# Reworking a nanobody against a DUF192 domain, step by step

The target is a DUF192 domain-containing protein from Bacillaceae.

Target sequence: MPKNSKLELNLTIPFTIKKANTFATRLKGLMFRKKPLIQEGLWITPCNSIHMCFMNFPIDVAFLNKNNQIVKLINNLQPWRFVAPVTDAYSVLELPAGVIEEFKLEIGQILDL

Starting nanobody, numbered straight along the chain: EVQLVESGGGLVQPGGSLRLSCAASGRTFSILLVGWFRQAPGKGRELVASIFTEDGDTYYPDSVEGRFTISRDNAKRMVYLQMNSLRAEDTAVYYCAAGATETPEELFQYWGQGTQVTVSS

Predicted starting complex, target first:
């Protein structure tokens, strides 16, 4: 399949992305996980808020609209923090800390997920 | 609604062991998260163990890791806390708590009345 080229800011992150789309998987998220994410991520949908309860490591977070377009970015979100519901967000992508800076993620980019 | 009843507390010498039990009744099929908290006099409540009921995954803070073990028996609607190598600073009232919330702010909605654990010579 050819890569998505619908938008000049289109970006494919070369990570294994798991999807959390049931009530239990959305609640669990990355809770209790001991080792940080390494070249992997968690895509939580539907979801427009985040809690870091029971987390053991920081993460980078992208809030996405229904077109997988970034509407908010949070670097290095620490354990035991909370992000209130984000306007226009439909899903949340949880990534290893540092990925936003490494891949130069910006609001408005569309992620190929 | 869910009711939780703790048992198994008591007096134990330093280095000893105790096993706490939490019996759940009522609408227990909706419980996804169970935790044990403790509160010493004049101190805040702190989490000491938690278990996610669907996959059995567990969480422990550093203060008890390696000494405490949470486990469950879903058929009996029971959750247990095995406490080993007990220290004076483990003296507290221990509470079982459960949650089935969709909101991050309310992870634990149901609480037992507590069971006293006292560690002294």
């Amino acid at each position: 399949m050819p890569k998505n080229s619908k938008l000049e800011l289109n970006l494919t992150i070369p990570f294994t992305i798991k999807k959390a789309n049931t009530f239990a998987t959305r609640l669990k998220g990355l809770m209790f996980r001991k080792k940080p994410l390494i070249q992997e991520g968690l895509w939580i949908t539907p979801c427009n808020s985040i809690h870091m309860c029971f987390m053991n490591f920081p993460i980078d977070v992208a809030f996405l609209n229904k077109n997988n377009q970034i509407v908010k970015l949070i670097n290095n979100l620490q354990p035991w923090r909370f992000v209130a519901p984000v306007t226009d967000a439909y899903s949340v992508l949880e990534l290893p800390a540092g990925v936003i800076e490494e891949f130069k993620l910006e609001i408005g980019q569309i992620l190929d997920l | 609604e869910v009711q939780l009843v703790e048992s198994g507390g008591g007096l134990v010498q330093p280095g000893g062991s105790l096993r706490l039990s939490c019996a759940a009744s009522g609408r227990t099929f909706s419980i996804l998260l169970v935790g044990w908290f403790r509160q010493a006099p004049g101190k805040g409540r702190e989490l000491v163990a938690s278990i996610f009921t669907e996959d059995g995954d567990t969480y422990y803070p550093d203060s008890v890791e390696g000494r405490f073990t949470i486990s469950r028996d879903n058929a009996k609607r029971m959750v247990y806390l095995q406490m080993n190598s007990l220290r004076a600073e483990d003296t507290a009232v221990y509470y079982c708590a459960a949650g089935a919330t969709e909101t991050p702010e309310e992870l634990f909605q149901y609480w037992g009345q507590g069971t006293q654990v006292t560690v002294s010579s």

Every structure and every change in binding described here was computed, not measured, so whether any of these designs really binds is unknown.

## 1. Positions 50, 101, 107 and 108

The first step combined S to T at position 50 in CDR2 with three CDR3 mutations: T to V at 101, L to Y at 107 and F to P at 108. What the old residues touched can't be said, because the starting nanobody had no reliably modelled placement on the target.

This version ranked worse than the start, which remained the current lead. The model still couldn't settle on a placement, so there are no contacts to explain the drop, and none of the four mutations can be singled out.

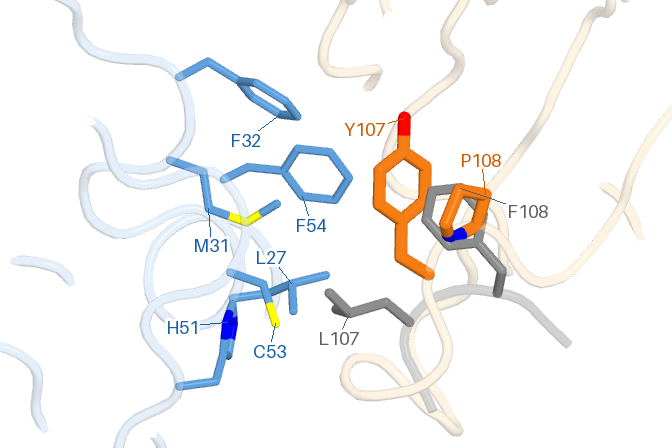
Close-up of L to Y at position 107 and F to P at position 108, with the old side chains in gray, the new ones in orange and target residues including M31, H51 and F54 in blue. Dashes in these pictures mark polar contacts in a single prediction; the text follows the consensus of the predictions, so the two can differ.

## 2. Positions 105, 107 and 108

Three CDR3 mutations came together here: E to V at position 105, L to P at 107 and F to Y at 108. The old residues again had no dependable contacts to report.

The combination ranked better and became the current lead. It also came with a confident pose. The binder's P107 sat against the target's M31, H51, C53 and F54, Y108 lay on F54, and V105 made slight contact with H51 and F82. A likely reason is that this largely nonpolar patch suits proline and an aromatic ring, but the three changes weren't separated.

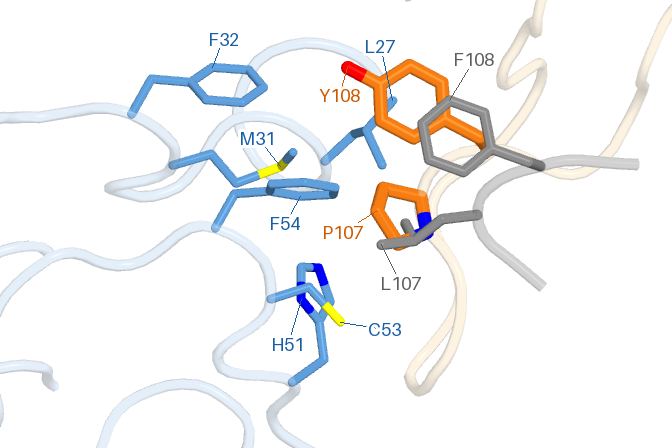
Close-up of L to P at position 107 and F to Y at position 108, with target residues including M31, H51, C53 and F54.

## 3. Position 104

P to G at position 104, in CDR3, was a single mutation. The proline had only grazed H51 on the target.

The result was about level with the current lead, which stayed in place. G104 had no lasting contact with the target. Since the proline had contributed so little contact, losing its side chain probably cost little.

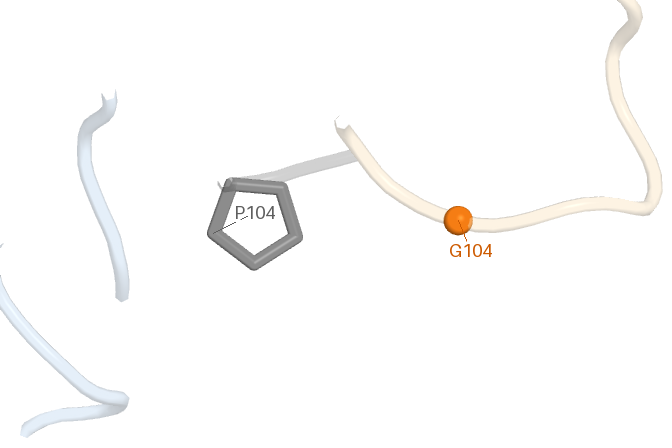
Close-up of P to G at position 104, with the old binder laid onto the new pose and no target residue close enough to be drawn.

## 4. Positions 52, 102, 104 and 107

This step changed F to I at position 52 in CDR2, along with E to D at 102, P to N at 104 and P to R at 107 in CDR3. In the current lead, F52 lay against K28 and F32 of the target, and P107 covered M31, H51, C53 and F54. P104 only brushed H51, and E102 had no stable contact.

It ranked far worse and was dropped. The confident pose disappeared, so no new contacts can be read. Putting arginine's charge where proline had met a mostly nonpolar patch may have hurt, as may losing the aromatic ring at 52, but the step can't divide the blame.

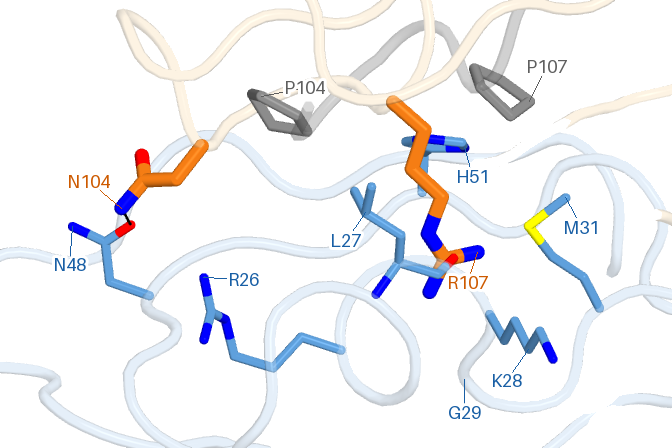
Close-up of P to R at position 107 and P to N at position 104, with target residues including K28, M31 and H51.

## 5. Position 106

E to P at position 106, in CDR3, was tested alone. The glutamate had no steady contact with the target.

The mutation ranked worse, and the current lead was kept. The modelled placement became unreliable. The old contacts don't explain this; proline's restricted backbone may have disturbed the loop, though that is only a guess.

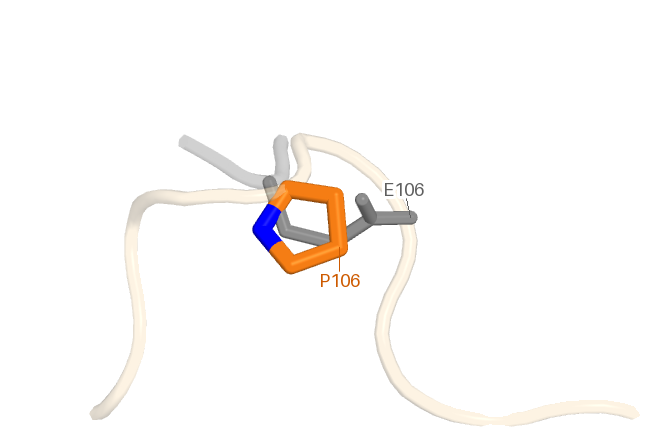
Close-up of E to P at position 106, with no target residue close enough to be drawn.

## 6. Position 55

D to W at position 55, in CDR2, was another single mutation. The aspartate had formed a salt bridge with the target's K28.

Here the ranking fell a long way, and the current lead didn't change. The tryptophan version had no trustworthy pose. Tryptophan is bulky and uncharged, so it couldn't replace the charge pairing with K28, and its size may have been a problem too.

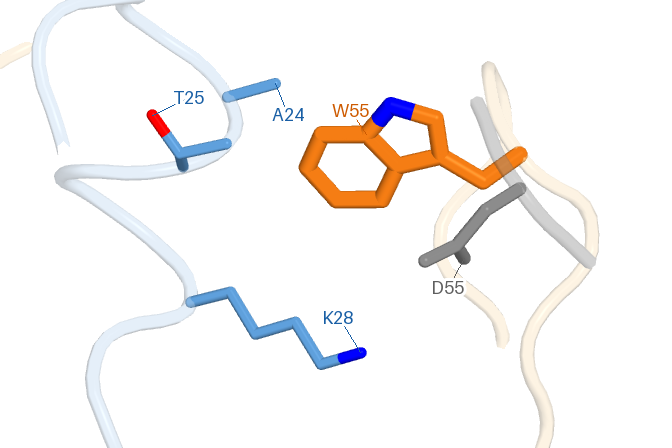
Close-up of D to W at position 55, with target residues A24, T25 and K28.

## 7. Positions 32, 52 and 108

The mutations were L to Y at position 32 in CDR1, F to Y at 52 in CDR2 and Y to M at 108 in CDR3. L32 had sat against F23, A24 and L27 of the target, F52 against K28 and F32, and Y108 against F54.

Far worse was the verdict, so the current lead carried on. With no confident pose, there were no new contacts to compare. All three old residues had been in contact with the target; the added hydroxyls at 32 and 52 or the lost ring at 108 could each have mattered.

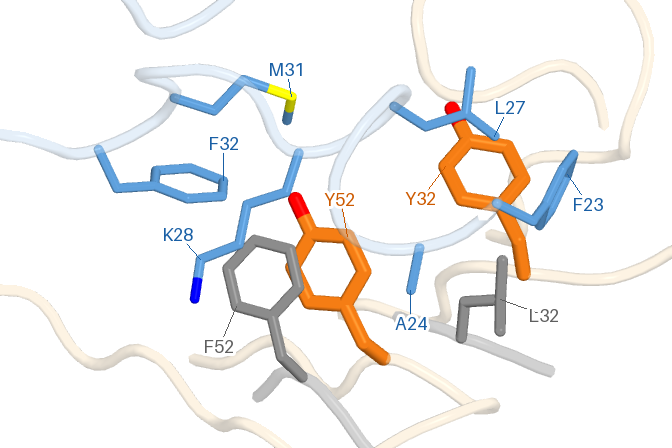
Close-up of L to Y at position 32 and F to Y at position 52, with target residues including F23, L27, K28 and F32.

## 8. Positions 55, 100, 101 and 106

Four mutations were made: D to L at position 55 in CDR2, and A to S at 100, T to Y at 101 and E to P at 106 in CDR3. D55 held its salt bridge with K28, while the three CDR3 residues had no steady target contact.

This one ranked far better and became the current lead. L55 now rested on A24, T25 and K28, Y101 on F23, and S100 lightly touched L27. P106 still made no steady contact. Elsewhere, F52 gained M31 and V105 gained firmer contact with H51, while E54 lost A24. The extra nonpolar and aromatic contact plausibly outweighed the lost salt bridge, but the gain belongs to the set.

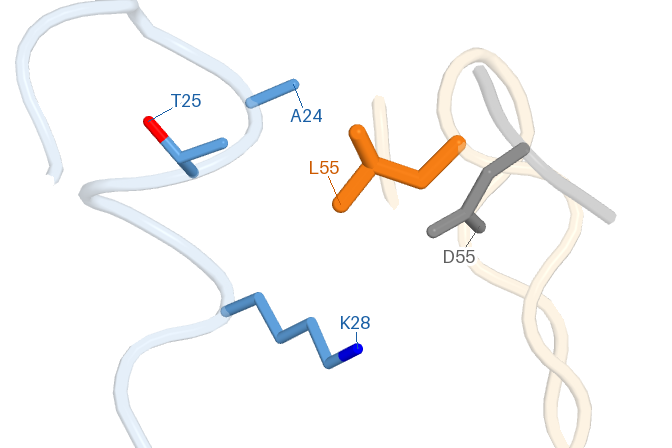
Close-up of D to L at position 55, with target residues A24, T25 and K28.

## 9. Positions 33, 99, 101 and 108

This step joined L to R at position 33 in CDR1 with three CDR3 mutations: G to Y at 99, Y to W at 101 and Y to K at 108. L33 had been at the edge of L27, M31 and F32, and G99 at the edge of L27. Y101 lay against F23 and Y108 against F54.

The current lead survived, as the new version ranked far worse and lost its confident pose. Two positive charges had entered positions that met mainly nonpolar target residues, a probable source of trouble, though the larger residues at 99 and 101 may also have contributed.

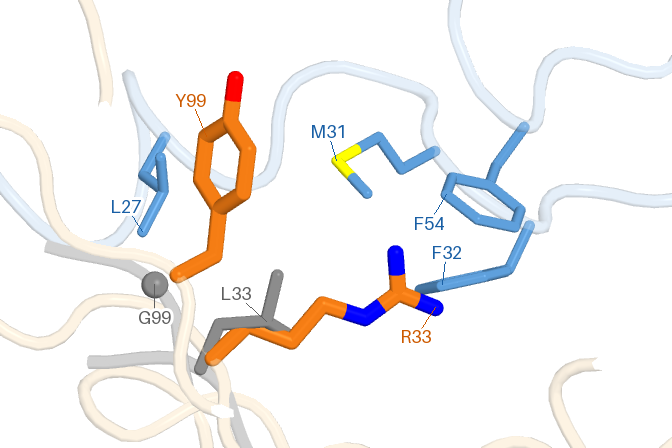
Close-up of L to R at position 33 and G to Y at position 99, with the variant laid onto the earlier design's pose and target residues L27, M31, F32 and F54.

## 10. Position 55

L to Q at position 55 was made alone. The leucine had packed against A24, T25 and K28 of the target.

That single mutation ranked far worse, leaving the current lead as it was. The model no longer gave a dependable placement. Glutamine is close to leucine in size but polar, which suggests that this spot now relied on a nonpolar side chain.

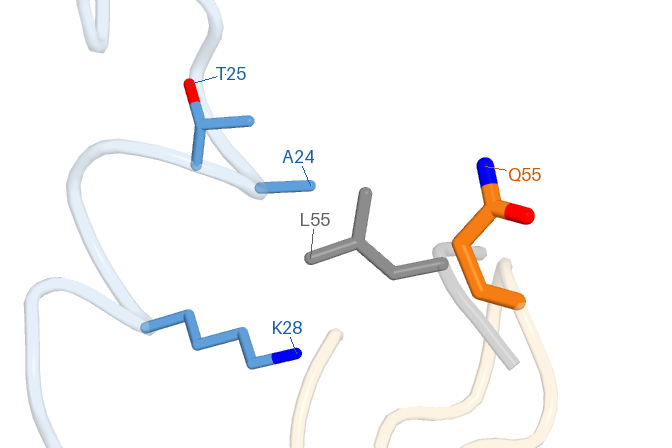
Close-up of L to Q at position 55, with target residues A24, T25 and K28.

## 11. Positions 99 and 104

Two CDR3 mutations were paired: G to S at position 99 and P to G at 104. G99 had barely met L27, and P104 had made marginal contact with L27 and H51.

The pair ranked better and was carried forward as the current lead. S99 now sat firmly against L27, and the backbone of G104 formed a hydrogen bond to S49. Y101 also reached R26 and L27. In exchange, the binder's D62 lost a salt bridge with K34, and V105 lost its contacts with H51 and F82. Glycine's small size may have let the loop come closer, but the pair wasn't split.

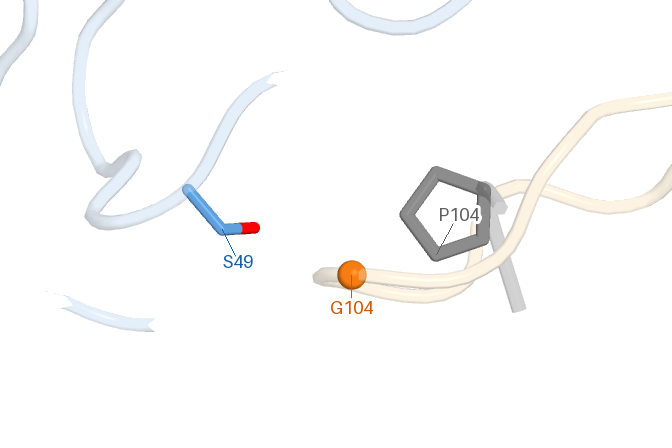
Close-up of P to G at position 104, with the old binder laid onto the new pose and target residue S49.

## 12. Positions 99 and 101

S to R at position 99 and Y to T at 101 were made together. S99 had rested on L27, and Y101 had covered F23, R26 and L27.

The outcome was far worse, and the current lead held. This time the pose survived. R99 still lay against L27, but T101 had no steady contact, L32 lost A24, and the G104 backbone bond to S49 vanished. D62 regained its salt bridge with K34, evidently without making up the difference. Losing the broad aromatic surface at 101 is a reasonable explanation, though arginine at 99 can't be cleared.

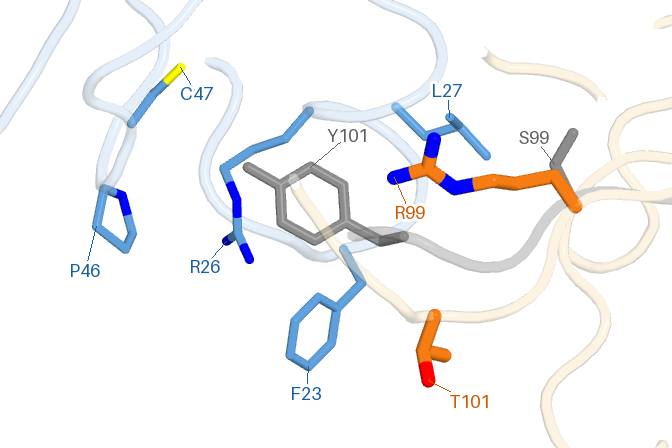
Close-up of Y to T at position 101 and S to R at position 99, with target residues including F23, R26 and L27.

## 13. Positions 32, 55, 101 and 106

The four mutations were L to F at position 32, L to D at 55, Y to T at 101 and P to E at 106. L32 had touched F23, A24 and L27; L55 had touched A24 and K28; Y101 had covered F23, R26 and L27; and P106 had lain on F82.

Again the ranking was far worse, and the current lead stayed. No confident pose remained. Several nonpolar or aromatic contacts were put at risk at once, which fits the drop without identifying a main cause.

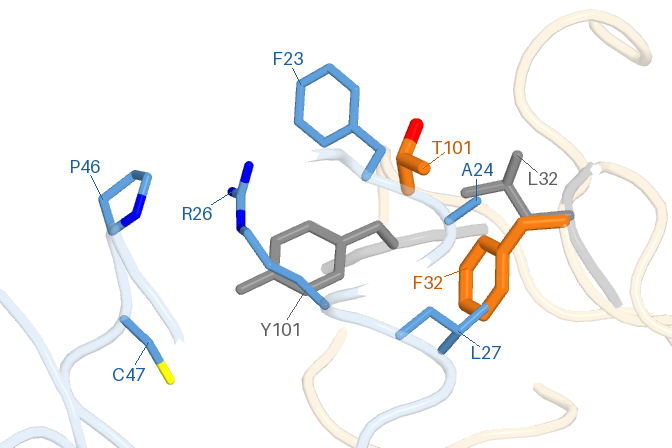
Close-up of Y to T at position 101 and L to F at position 32, with the variant laid onto the earlier design's pose and target residues including F23, A24 and L27.

## 14. Positions 32, 103 and 106

L to M at position 32 was combined with T to H at 103 and P to I at 106, both in CDR3. L32 sat against F23, A24 and L27, T103 grazed N48 and S49, and P106 packed on F82.

The trio ranked far worse, so the current lead was retained. M32 kept all three of leucine's contacts. H103 had no steady contact, however, and I106 only skimmed H51. F52 lost M31, and Y101 lost R26 and L27, while V105 regained H51. The weakened CDR3 contacts are the likelier problem, but they can't be pinned on one mutation.

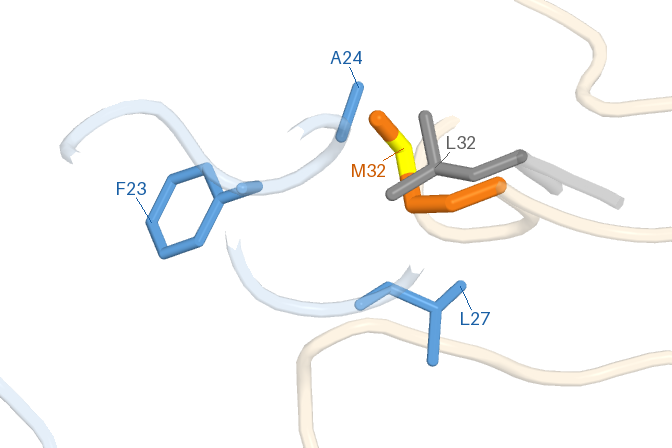
Close-up of L to M at position 32, with target residues F23, A24 and L27.

## 15. Position 32

L to G at position 32 removed the whole side chain that had rested on F23, A24 and L27.

It ranked better and became the current lead. G32 kept only a faint contact with L27. Meanwhile Y101 picked up A24 but let go of R26, which T103 now contacted. Perhaps the smaller residue made room for Y101, though the contact list alone doesn't fully explain the gain.

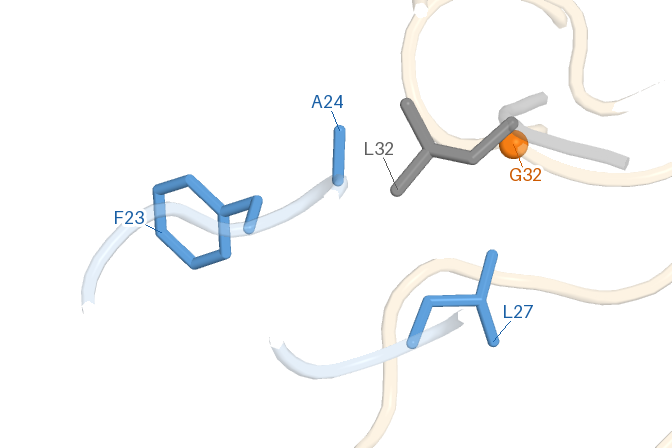
Close-up of L to G at position 32, with target residues F23, A24 and L27.

## 16. Positions 55 and 104

L to Y at position 55 was paired with G to D at 104. L55 had packed on A24 and K28, and G104 had lightly touched S49, I50 and H51.

The pair ranked far worse, and the current lead was unchanged. Y55 kept A24 but lost K28, D104 retained only a light touch on S49, and F52 lost M31. Both new side chains are larger and more polar than the old ones, which may not suit these spots, but their effects can't be separated.

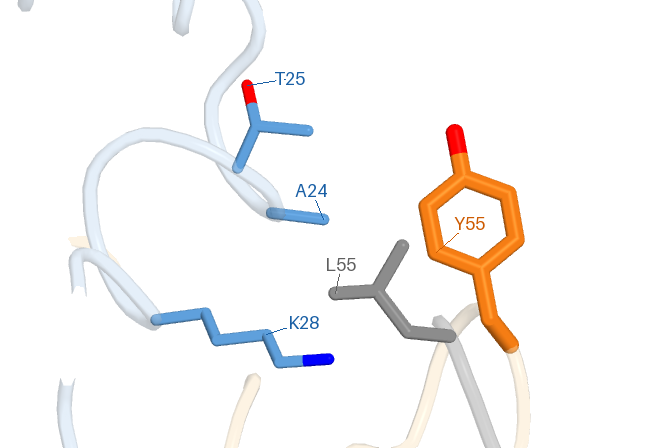
Close-up of L to Y at position 55, with target residues A24, T25 and K28.

The best design overall was therefore the one from step 15, which ranked far better than the start and has a confident predicted interface.

Final nanobody: EVQLVESGGGLVQPGGSLRLSCAASGRTFSIGLVGWFRQAPGKGRELVASIFTELGDTYYPDSVEGRFTISRDNAKRMVYLQMNSLRAEDTAVYYCAASSYETGVPPYQYWGQGTQVTVSS

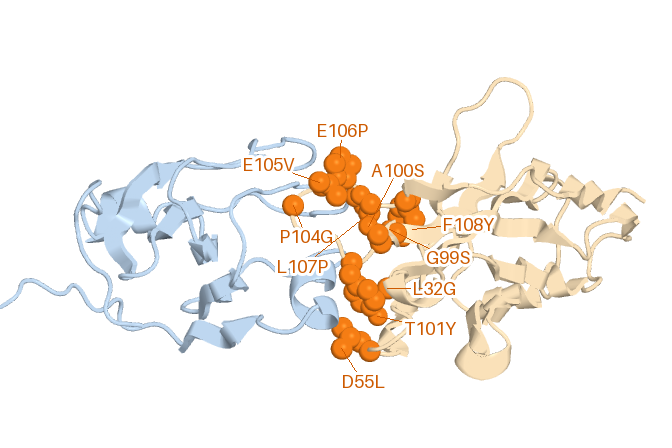
The whole final complex, with the target in pale blue, the binder in pale orange and the side chains that differ from the start as orange spheres.

## What this target wants from a binder

The predictions favor a mostly nonpolar, aromatic-rich surface. In CDR3, P107 covers M31, H51, C53 and F54, with Y108 beside it on F54. Y101 covers F23, A24 and L27. Replacements at these three positions never ranked better once the residues were in place, though they were always tested in combination.

In CDR2, F52 spans L27, K28, M31 and F32, and swaps to isoleucine or tyrosine came only in groups that ranked far worse. Position 55 has clearer evidence: leucine does well in the later design, and glutamine alone was far worse. K28 can still be paired with an acid, as the binder's D57 does in the final model.

Small residues are favored at two places. Glycine at 32 helped on its own, while glycine at 104 was neutral alone and part of a gain alongside S99. Position 106 depends on context: proline ranked worse alone, yet belonged to a much better set later and ended up against F82.

The things to avoid, as far as the predictions go, are polar replacements for L55 and, more tentatively, positive charge at 33, 107 or 108 and bulk at 104.